The target is a bacterial chorismate mutase.

Target sequence: MNNANTNPVLASKRARISDIDAGILSLLDERMRLAIEIAQIKKETGKNIEDLERETELLSDILKQNRETILEDAKVTEIWRAIFKLSKEIQEEASKKTG

Starting minibinder sequence: SSDLSEEQKKEIKKIKELLEEFREYKKAGDKEKAEKTMEEIKKRLRKLKAPEDILQDLWFEIALIKHEN

The two are predicted to dock like this:
């Protein structure tokens, strides 16, 4: 039985994707840790933790940079929507634990 | 889908109309009117009380529309 996993070029490309995915996960973790810190600062200064206008400004900057990529703006927007949602959930959960 | 009051529906419709006006001014190259229209959209969004998913969709449309060709 032929096993596609023995193709050296395919195996190399898959290994590279795995490295990239680990990097993406690491950067997401760093981003979420910063979001928690920012949320704590806002709590101490009386600002709420939600800021759709701020998120829109971030998205606009990302879409400006996206002009240099092969990615569609709508799909990039879907990705950042998920990142913002995760960030909000993590901030809310961290707030419950630290009271 | 969220349960919206008639007042919320009217305001959302107005914001969508302003987004279309922004597209038209941008296409025409009328930067001054486009900027004024965008500020009116933001003013209305800051005041709008609606479910978060609806607010997010409207706010993010601002980013998308600014980068349309």
């Amino acid at each position: 039985m032929n096993n596609a996993n023995t193709n050296p070029v395919l195996a190399s490309k898959r290994a590279r994707i795995s490295d990239i995915d680990a990097g993406i996960l690491s950067l997401l973790d760093e981003r979420m840790r910063l979001a928690i810190e920012i949320a704590q600062i806002k709590k101490e200064t009386g600002k709420n933790i939600e800021d759709l206008e701020r998120e829109t400004e971030l998205l606009s900057d990302i879409l400006k940079q996206n002009r240099e990529t092969i990615l569609e703006d709508a799909k990039v927007t879907e990705i950042w929507r998920a990142i913002f949602k995760l960030s909000k959930e993590i901030q809310e959960e961290a707030s419950k634990k630290t009271g | 889908s969220s349960d919206l009051s008639e007042e919320q529906k009217k305001e959302i419709k107005k914001i969508k109309e302003l987004l279309e006006e922004f597209r038209e001014y941008k296409k025409a190259g009328d930067k001054e009117k486009a900027e004024k229209t965008m500020e009116e959209i933001k003013k209305r969004l800051r005041k709008l009380k609606a479910p978060e998913d609806i607010l997010q969709d409207l706010w993010f449309e601002i980013a998308l529309i600014k980068h349309e060709n």

Every structure and binding outcome here is computed, and none has been measured.

Round 1 tries A63D in the binder's third helix, and the modelled interaction gets much weaker. The original alanine rests against target L59 and S60, while the aspartate variant cannot be placed on the target with confidence. A likely reason is that this snug spot leaves a charged group too little room and too little water.

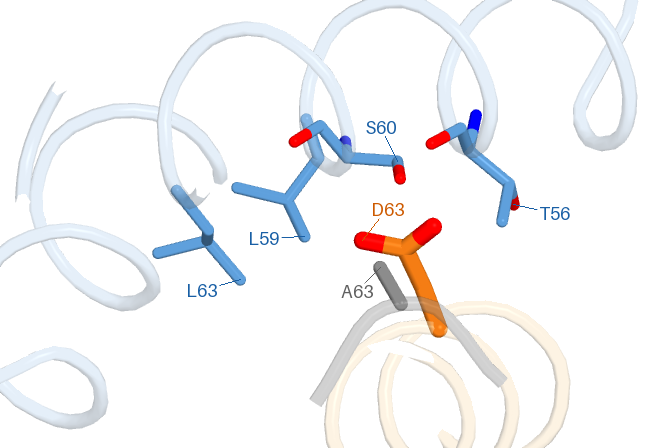
A63D laid onto the earlier pose near target T56, L59, S60 and L63, with the old side chain gray, the new one orange and target residues blue. The close-ups each come from a single predicted structure, whose polar contacts are dashed; the text follows the consensus of the predictions, so the two can differ.

Round 2 makes D57N, which leaves the predicted interaction about the same. Binder D57 forms a salt bridge with target R81, and the similarly shaped but neutral asparagine hydrogen-bonds to that same arginine. A polar partner seems to be enough here. With nothing gained, the starting design remains the parent sequence.

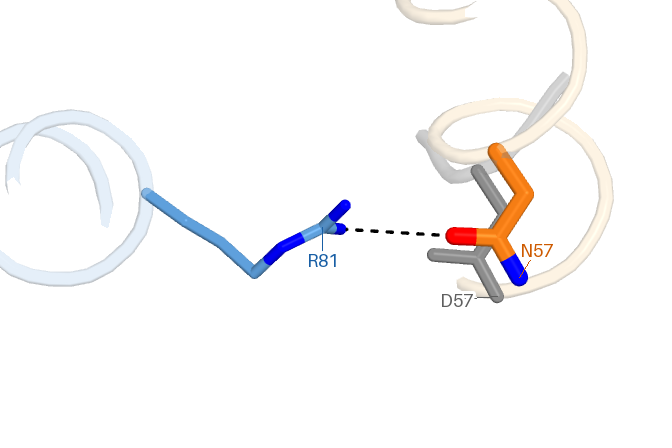
D57N on the binder, beside target R81.

In round 3, F60K weakens the modelled interaction sharply. Binder F60 nestles among target E55, T56, L59, R81 and F84, and with lysine there is no reliable binding pose. Losing the broad aromatic surface probably hurts, as may bringing a positive charge toward target R81.

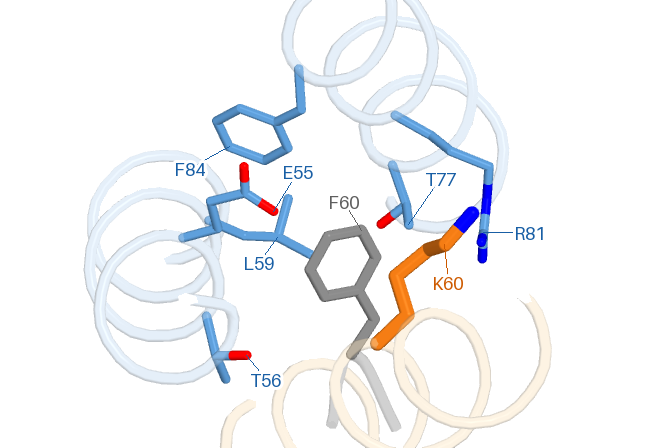
F60K overlaid on the earlier pose, among target E55, T56, L59, T77, R81 and F84.

Round 4 brings A63G, and the predicted interaction is far weaker. Glycine removes the methyl group that sits against target L59 and S60, and the binder's placement becomes uncertain. That small piece of packing may matter, and glycine's flexibility could also loosen the helix.

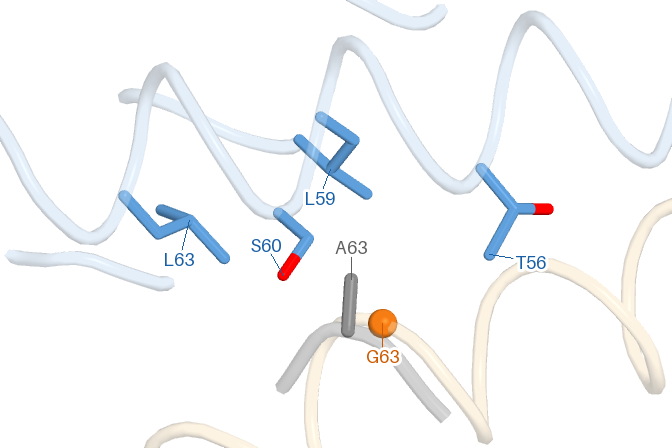
A63G, with target T56, L59, S60 and L63 around it.

With E52V in round 5, the modelled interaction holds roughly steady. Binder E52 has a salt bridge to target K88, whereas valine makes no lasting contact with the target. The bridge therefore looks dispensable, but the mutation offers no advantage and is not kept.

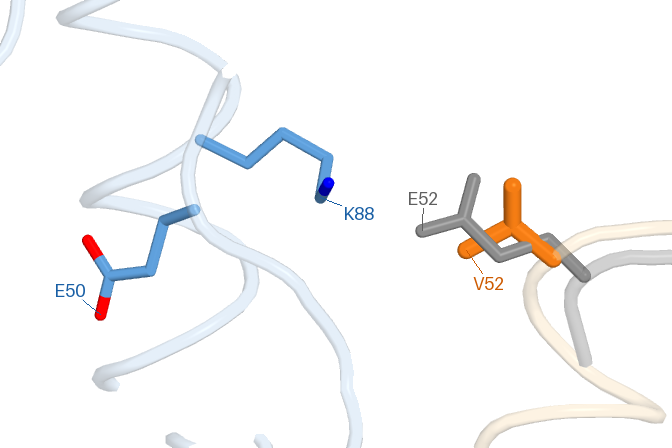
E52V, shown with target E50 and K88.

Round 6 pairs A63L with H67Q, and the modelled interaction becomes much weaker. In the parent sequence, binder H67 hydrogen-bonds to the backbone and side chain of target S60 and lies against target L63 and K64. The variant has no dependable pose. Leucine may crowd the alanine's place by target L59 and S60, though either mutation could be responsible.

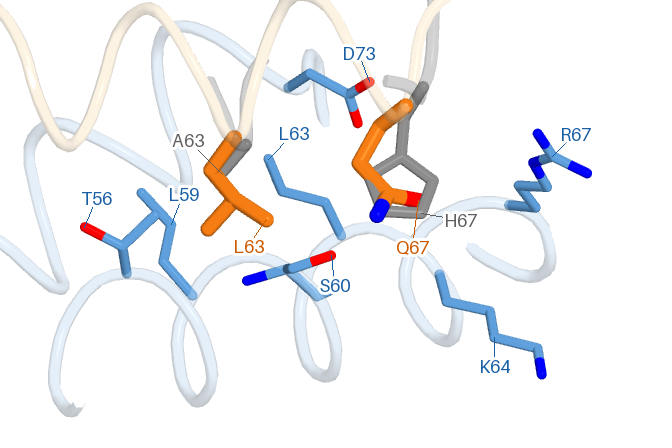
A63L and H67Q laid onto the earlier pose, near target L59, S60, L63 and K64.

Round 7 tests W59H, greatly weakening the predicted interaction. Binder W59 spreads its double ring across target L52, E53 and T56. Histidine is smaller and more polar, so it probably cannot cover the same patch, and no convincing bound arrangement emerges.

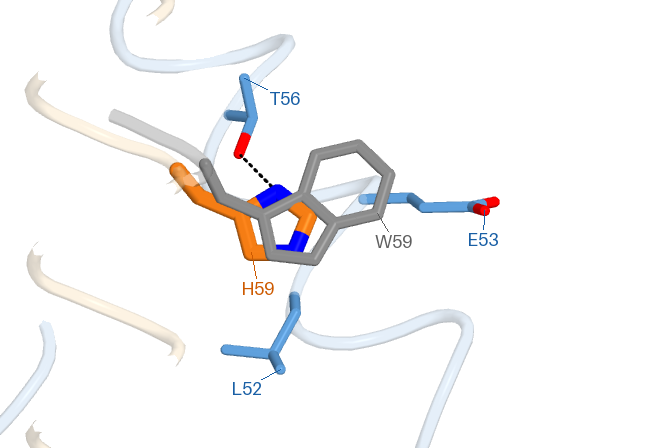
W59H alongside target L52, E53 and T56.

The mutation in round 8 is A63I, and the modelled interaction gets weaker. Alanine's fit against target L59 and S60 gives way to an uncertain pose. Isoleucine is nonpolar too, so the trouble is more plausibly its bulk and its branching close to the backbone.

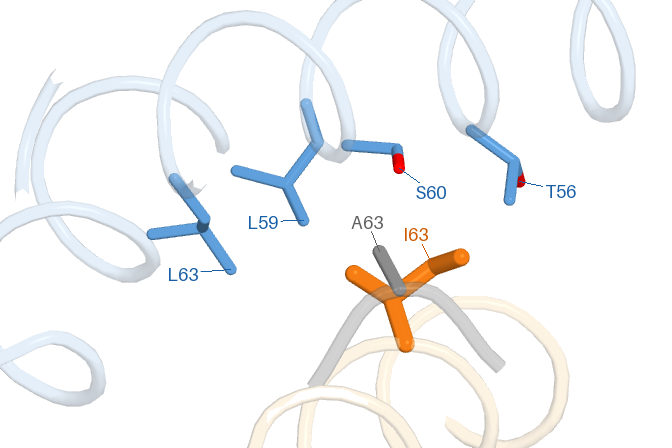
A63I next to target T56, L59, S60 and L63.

Round 9 combines A63V and H67T, for a weaker predicted interaction. Both original residues touch target S60, and the variant cannot be positioned reliably. Valine may already be too wide for the alanine's space, and threonine may be too short to reproduce the histidine's hydrogen bonds. The two effects cannot be separated here.

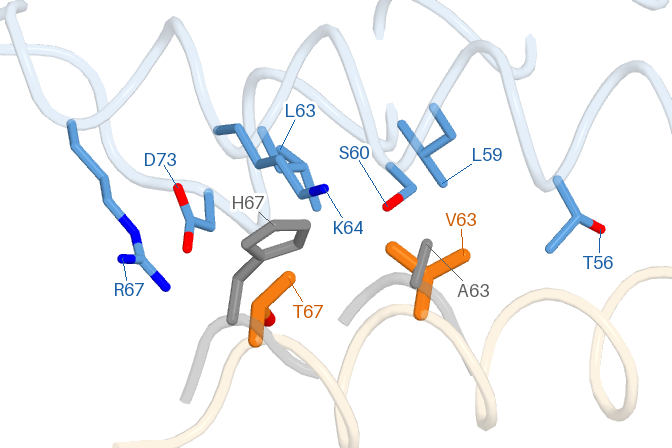
A63V and H67T, with target residues including L59, S60, L63 and K64.

In round 10, W59Y makes the modelled interaction weaker. Tyrosine offers a sizeable aromatic ring in place of the tryptophan lying on target L52, E53 and T56, yet the pose is still doubtful. The loss is milder than with histidine, which suggests that ring area and nonpolar character count at this position.

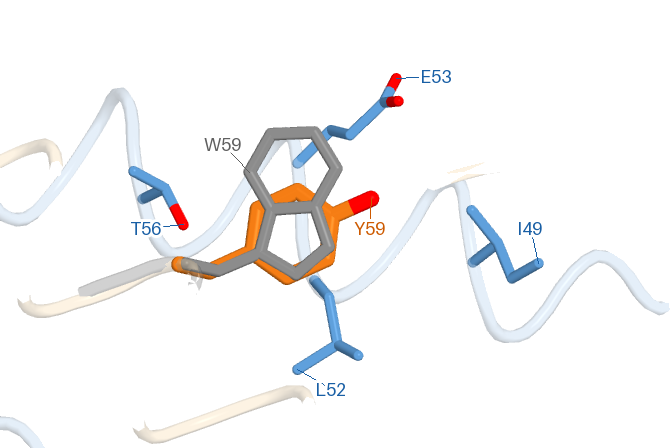
W59Y near target I49, L52, E53 and T56.

Round 11 changes the same residue with W59K, and the predicted interaction weakens drastically. No trustworthy pose replaces the tryptophan's packing. Lysine could in principle pair with target E53, but a thin, flexible chain appears to be a poor substitute for a wide, flat ring.

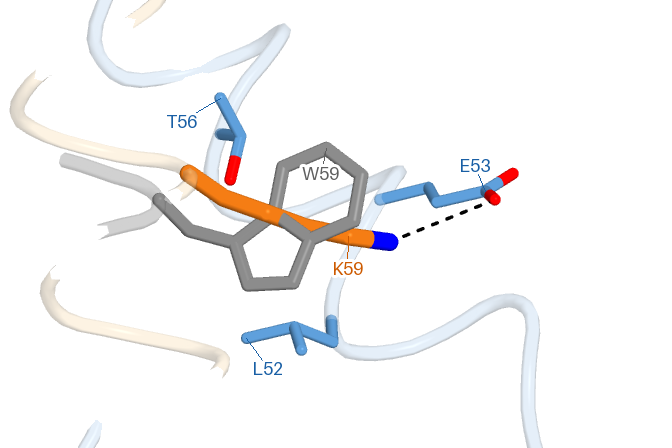
W59K, drawn with target L52, E53 and T56.

Round 12 introduces Q56E and F60I together, and the modelled interaction comes out weaker. Binder Q56 touches target L52 and R81 and hydrogen-bonds to the arginine. Glutamate keeps the leucine contact and forms a salt bridge with the arginine, but sits near the like charge of target E55. At binder position 60, isoleucine still reaches target L59 and R81 but gives up E55, T56 and F84.

Nearby, binder L64 loses target L63 and D73, while binder H67 trades its bond to the target S60 backbone for contacts with target R67 and D73. Reduced packing and charge repulsion could both contribute to the result.

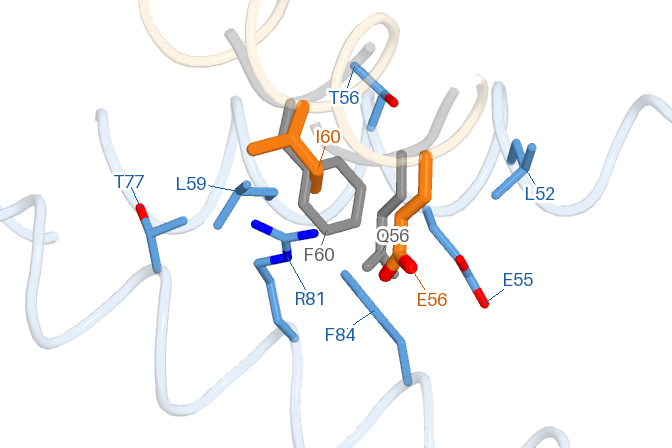
Q56E and F60I amid target L52, E55, T56, L59, R81 and F84.

F60V and A63D go in together in round 13, leaving the predicted interaction far weaker. Both original side chains lean on target L59, and the variant finds no clear placement. A63D is very damaging by itself, so this says little about valine's share. The parent sequence is still the starting design.

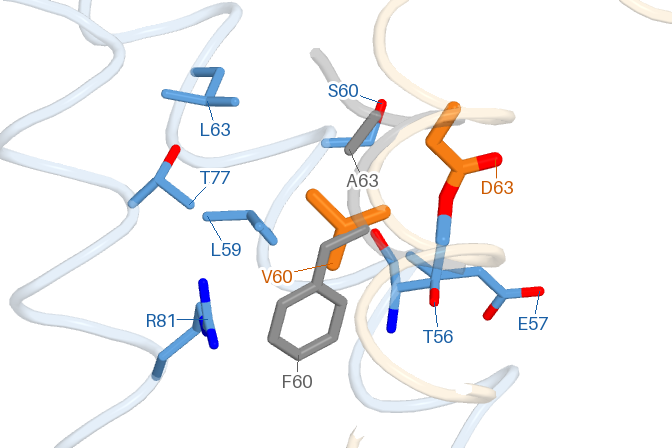
F60V and A63D, near target T56, L59, S60, L63 and R81.

Round 14 makes L64I and H67N, and the modelled interaction gets stronger. Binder L64 lies against target L63, D73 and T77, whereas isoleucine only grazes L63 and T77. At binder position 67, asparagine preserves the hydrogen bonds to the backbone and side chain of target S60 and still touches target L63.

The shrinking contacts do not explain the gain, and neither mutation is tested alone. Asparagine does appear able to do the histidine's polar job with a smaller side chain. Both mutations enter the parent sequence.

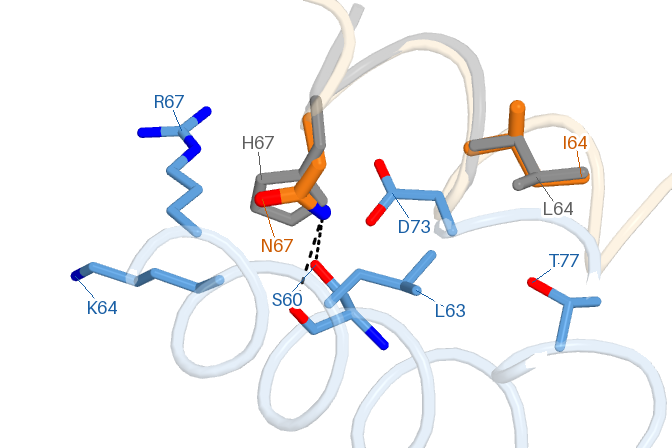
L64I and H67N, with target S60, L63, K64, R67, D73 and T77.

In round 15, Q56M strengthens the predicted interaction. The glutamine touches target L52 and hydrogen-bonds to target R81. Methionine gives up that bond and lies along target L52, R81 and K85. Arginine and lysine have long hydrocarbon stems beneath their charged tips, which may suit a flexible nonpolar neighbour.

Some of the benefit could be indirect: binder D53 gains a salt bridge and a backbone hydrogen bond to target R81, and binder E52 settles against target K88. Q56M is carried forward.

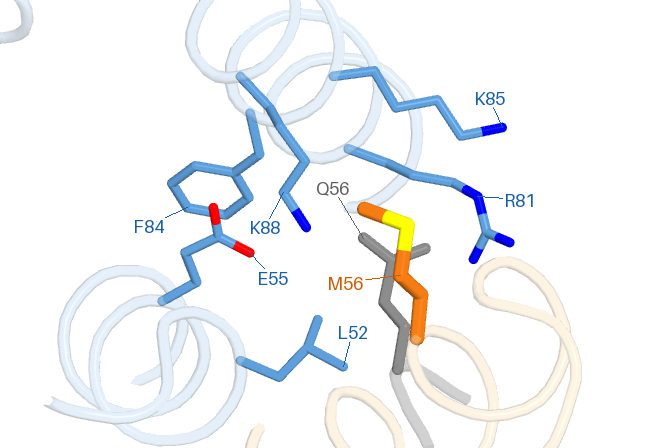
Q56M among target L52, E55, R81, F84, K85 and K88.

Round 16 makes K16E in the binder's first helix, and the modelled interaction grows stronger. Neither lysine nor glutamate has a persistent target contact there, and at the interface binder M56 loses touch with target L52. The contacts therefore do not account for the result, though an effect on the binder's fold or overall charge is possible. K16E joins the parent sequence.

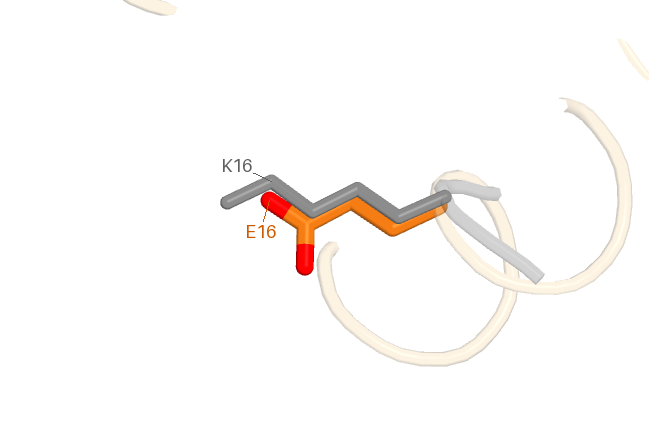
K16E on the binder, with no target residue close enough to draw.

Round 17 tries M56E with I64Y, and the predicted interaction becomes much weaker. Methionine's packing along target R81 and K85 is replaced by a glutamate that touches target L52 and forms a salt bridge with R81. Tyrosine merely brushes target L63, D73, A74 and T77, adding no firm packing to isoleucine's light touch.

Binder W59 gains a backbone hydrogen bond to target T56, but binder D53 loses its hydrogen bond to target R81 and its salt bridges to R81 and K85. The new glutamate may compete with that aspartate for the arginine, though the bulky tyrosine could also be to blame. Neither mutation is kept.

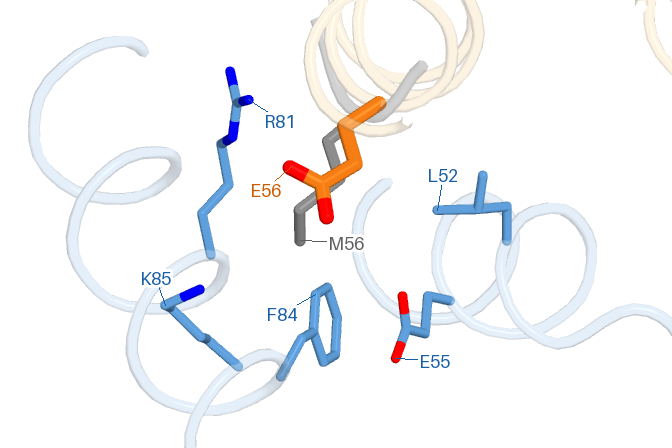
M56E, shown with target L52, E55, R81, F84 and K85.

The best design overall is the one from round 16, carrying K16E, Q56M, L64I and H67N. Its modelled interaction is far stronger than the starting design's, and its interface is predicted with confidence.

Final sequence: SSDLSEEQKKEIKKIEELLEEFREYKKAGDKEKAEKTMEEIKKRLRKLKAPEDILMDLWFEIAIIKNEN

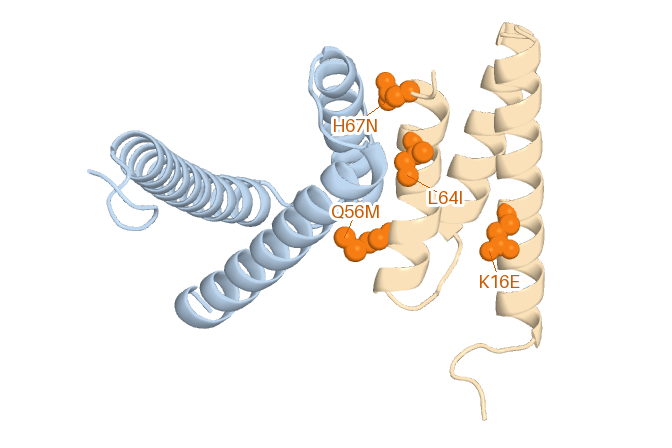
The whole final complex, with the target pale blue, the binder pale orange and side chains that differ from the start as orange spheres.

Against this target, the predictions favor a helix that presents two large aromatic residues and a nearby alanine. Binder W59 covers target L52, E53 and T56, and binder F60 fits among target L52, E55, T56, L59, R81 and F84. Binder A63 tucks against target L59 and S60, where a methyl group seems to be just the size needed. Binder L55 and I62 add nonpolar contacts with target L52 and T56 respectively, though neither is varied.

At one end of this core, the predictions favor a polar residue at binder position 67 that can hydrogen-bond to target S60, with asparagine doing best in the company of binder I64. At the other, they favor methionine at binder position 56 along target R81 and K85, with acidic binder D53 engaging their charges. Binder R46 also pairs with target E53, but its importance is untested. The salt bridges from binder E52 and D57 can each be given up with little predicted change, and glutamate is favored at binder position 16 for reasons the contacts do not reveal.

The changes to avoid are smaller or charged replacements for binder W59 and F60, and glycine, aspartate or bulkier side chains in place of binder A63. Glutamate at binder position 56 also deserves caution: it appears only alongside other mutations, but both times the modelled interaction gets weaker despite a new salt bridge.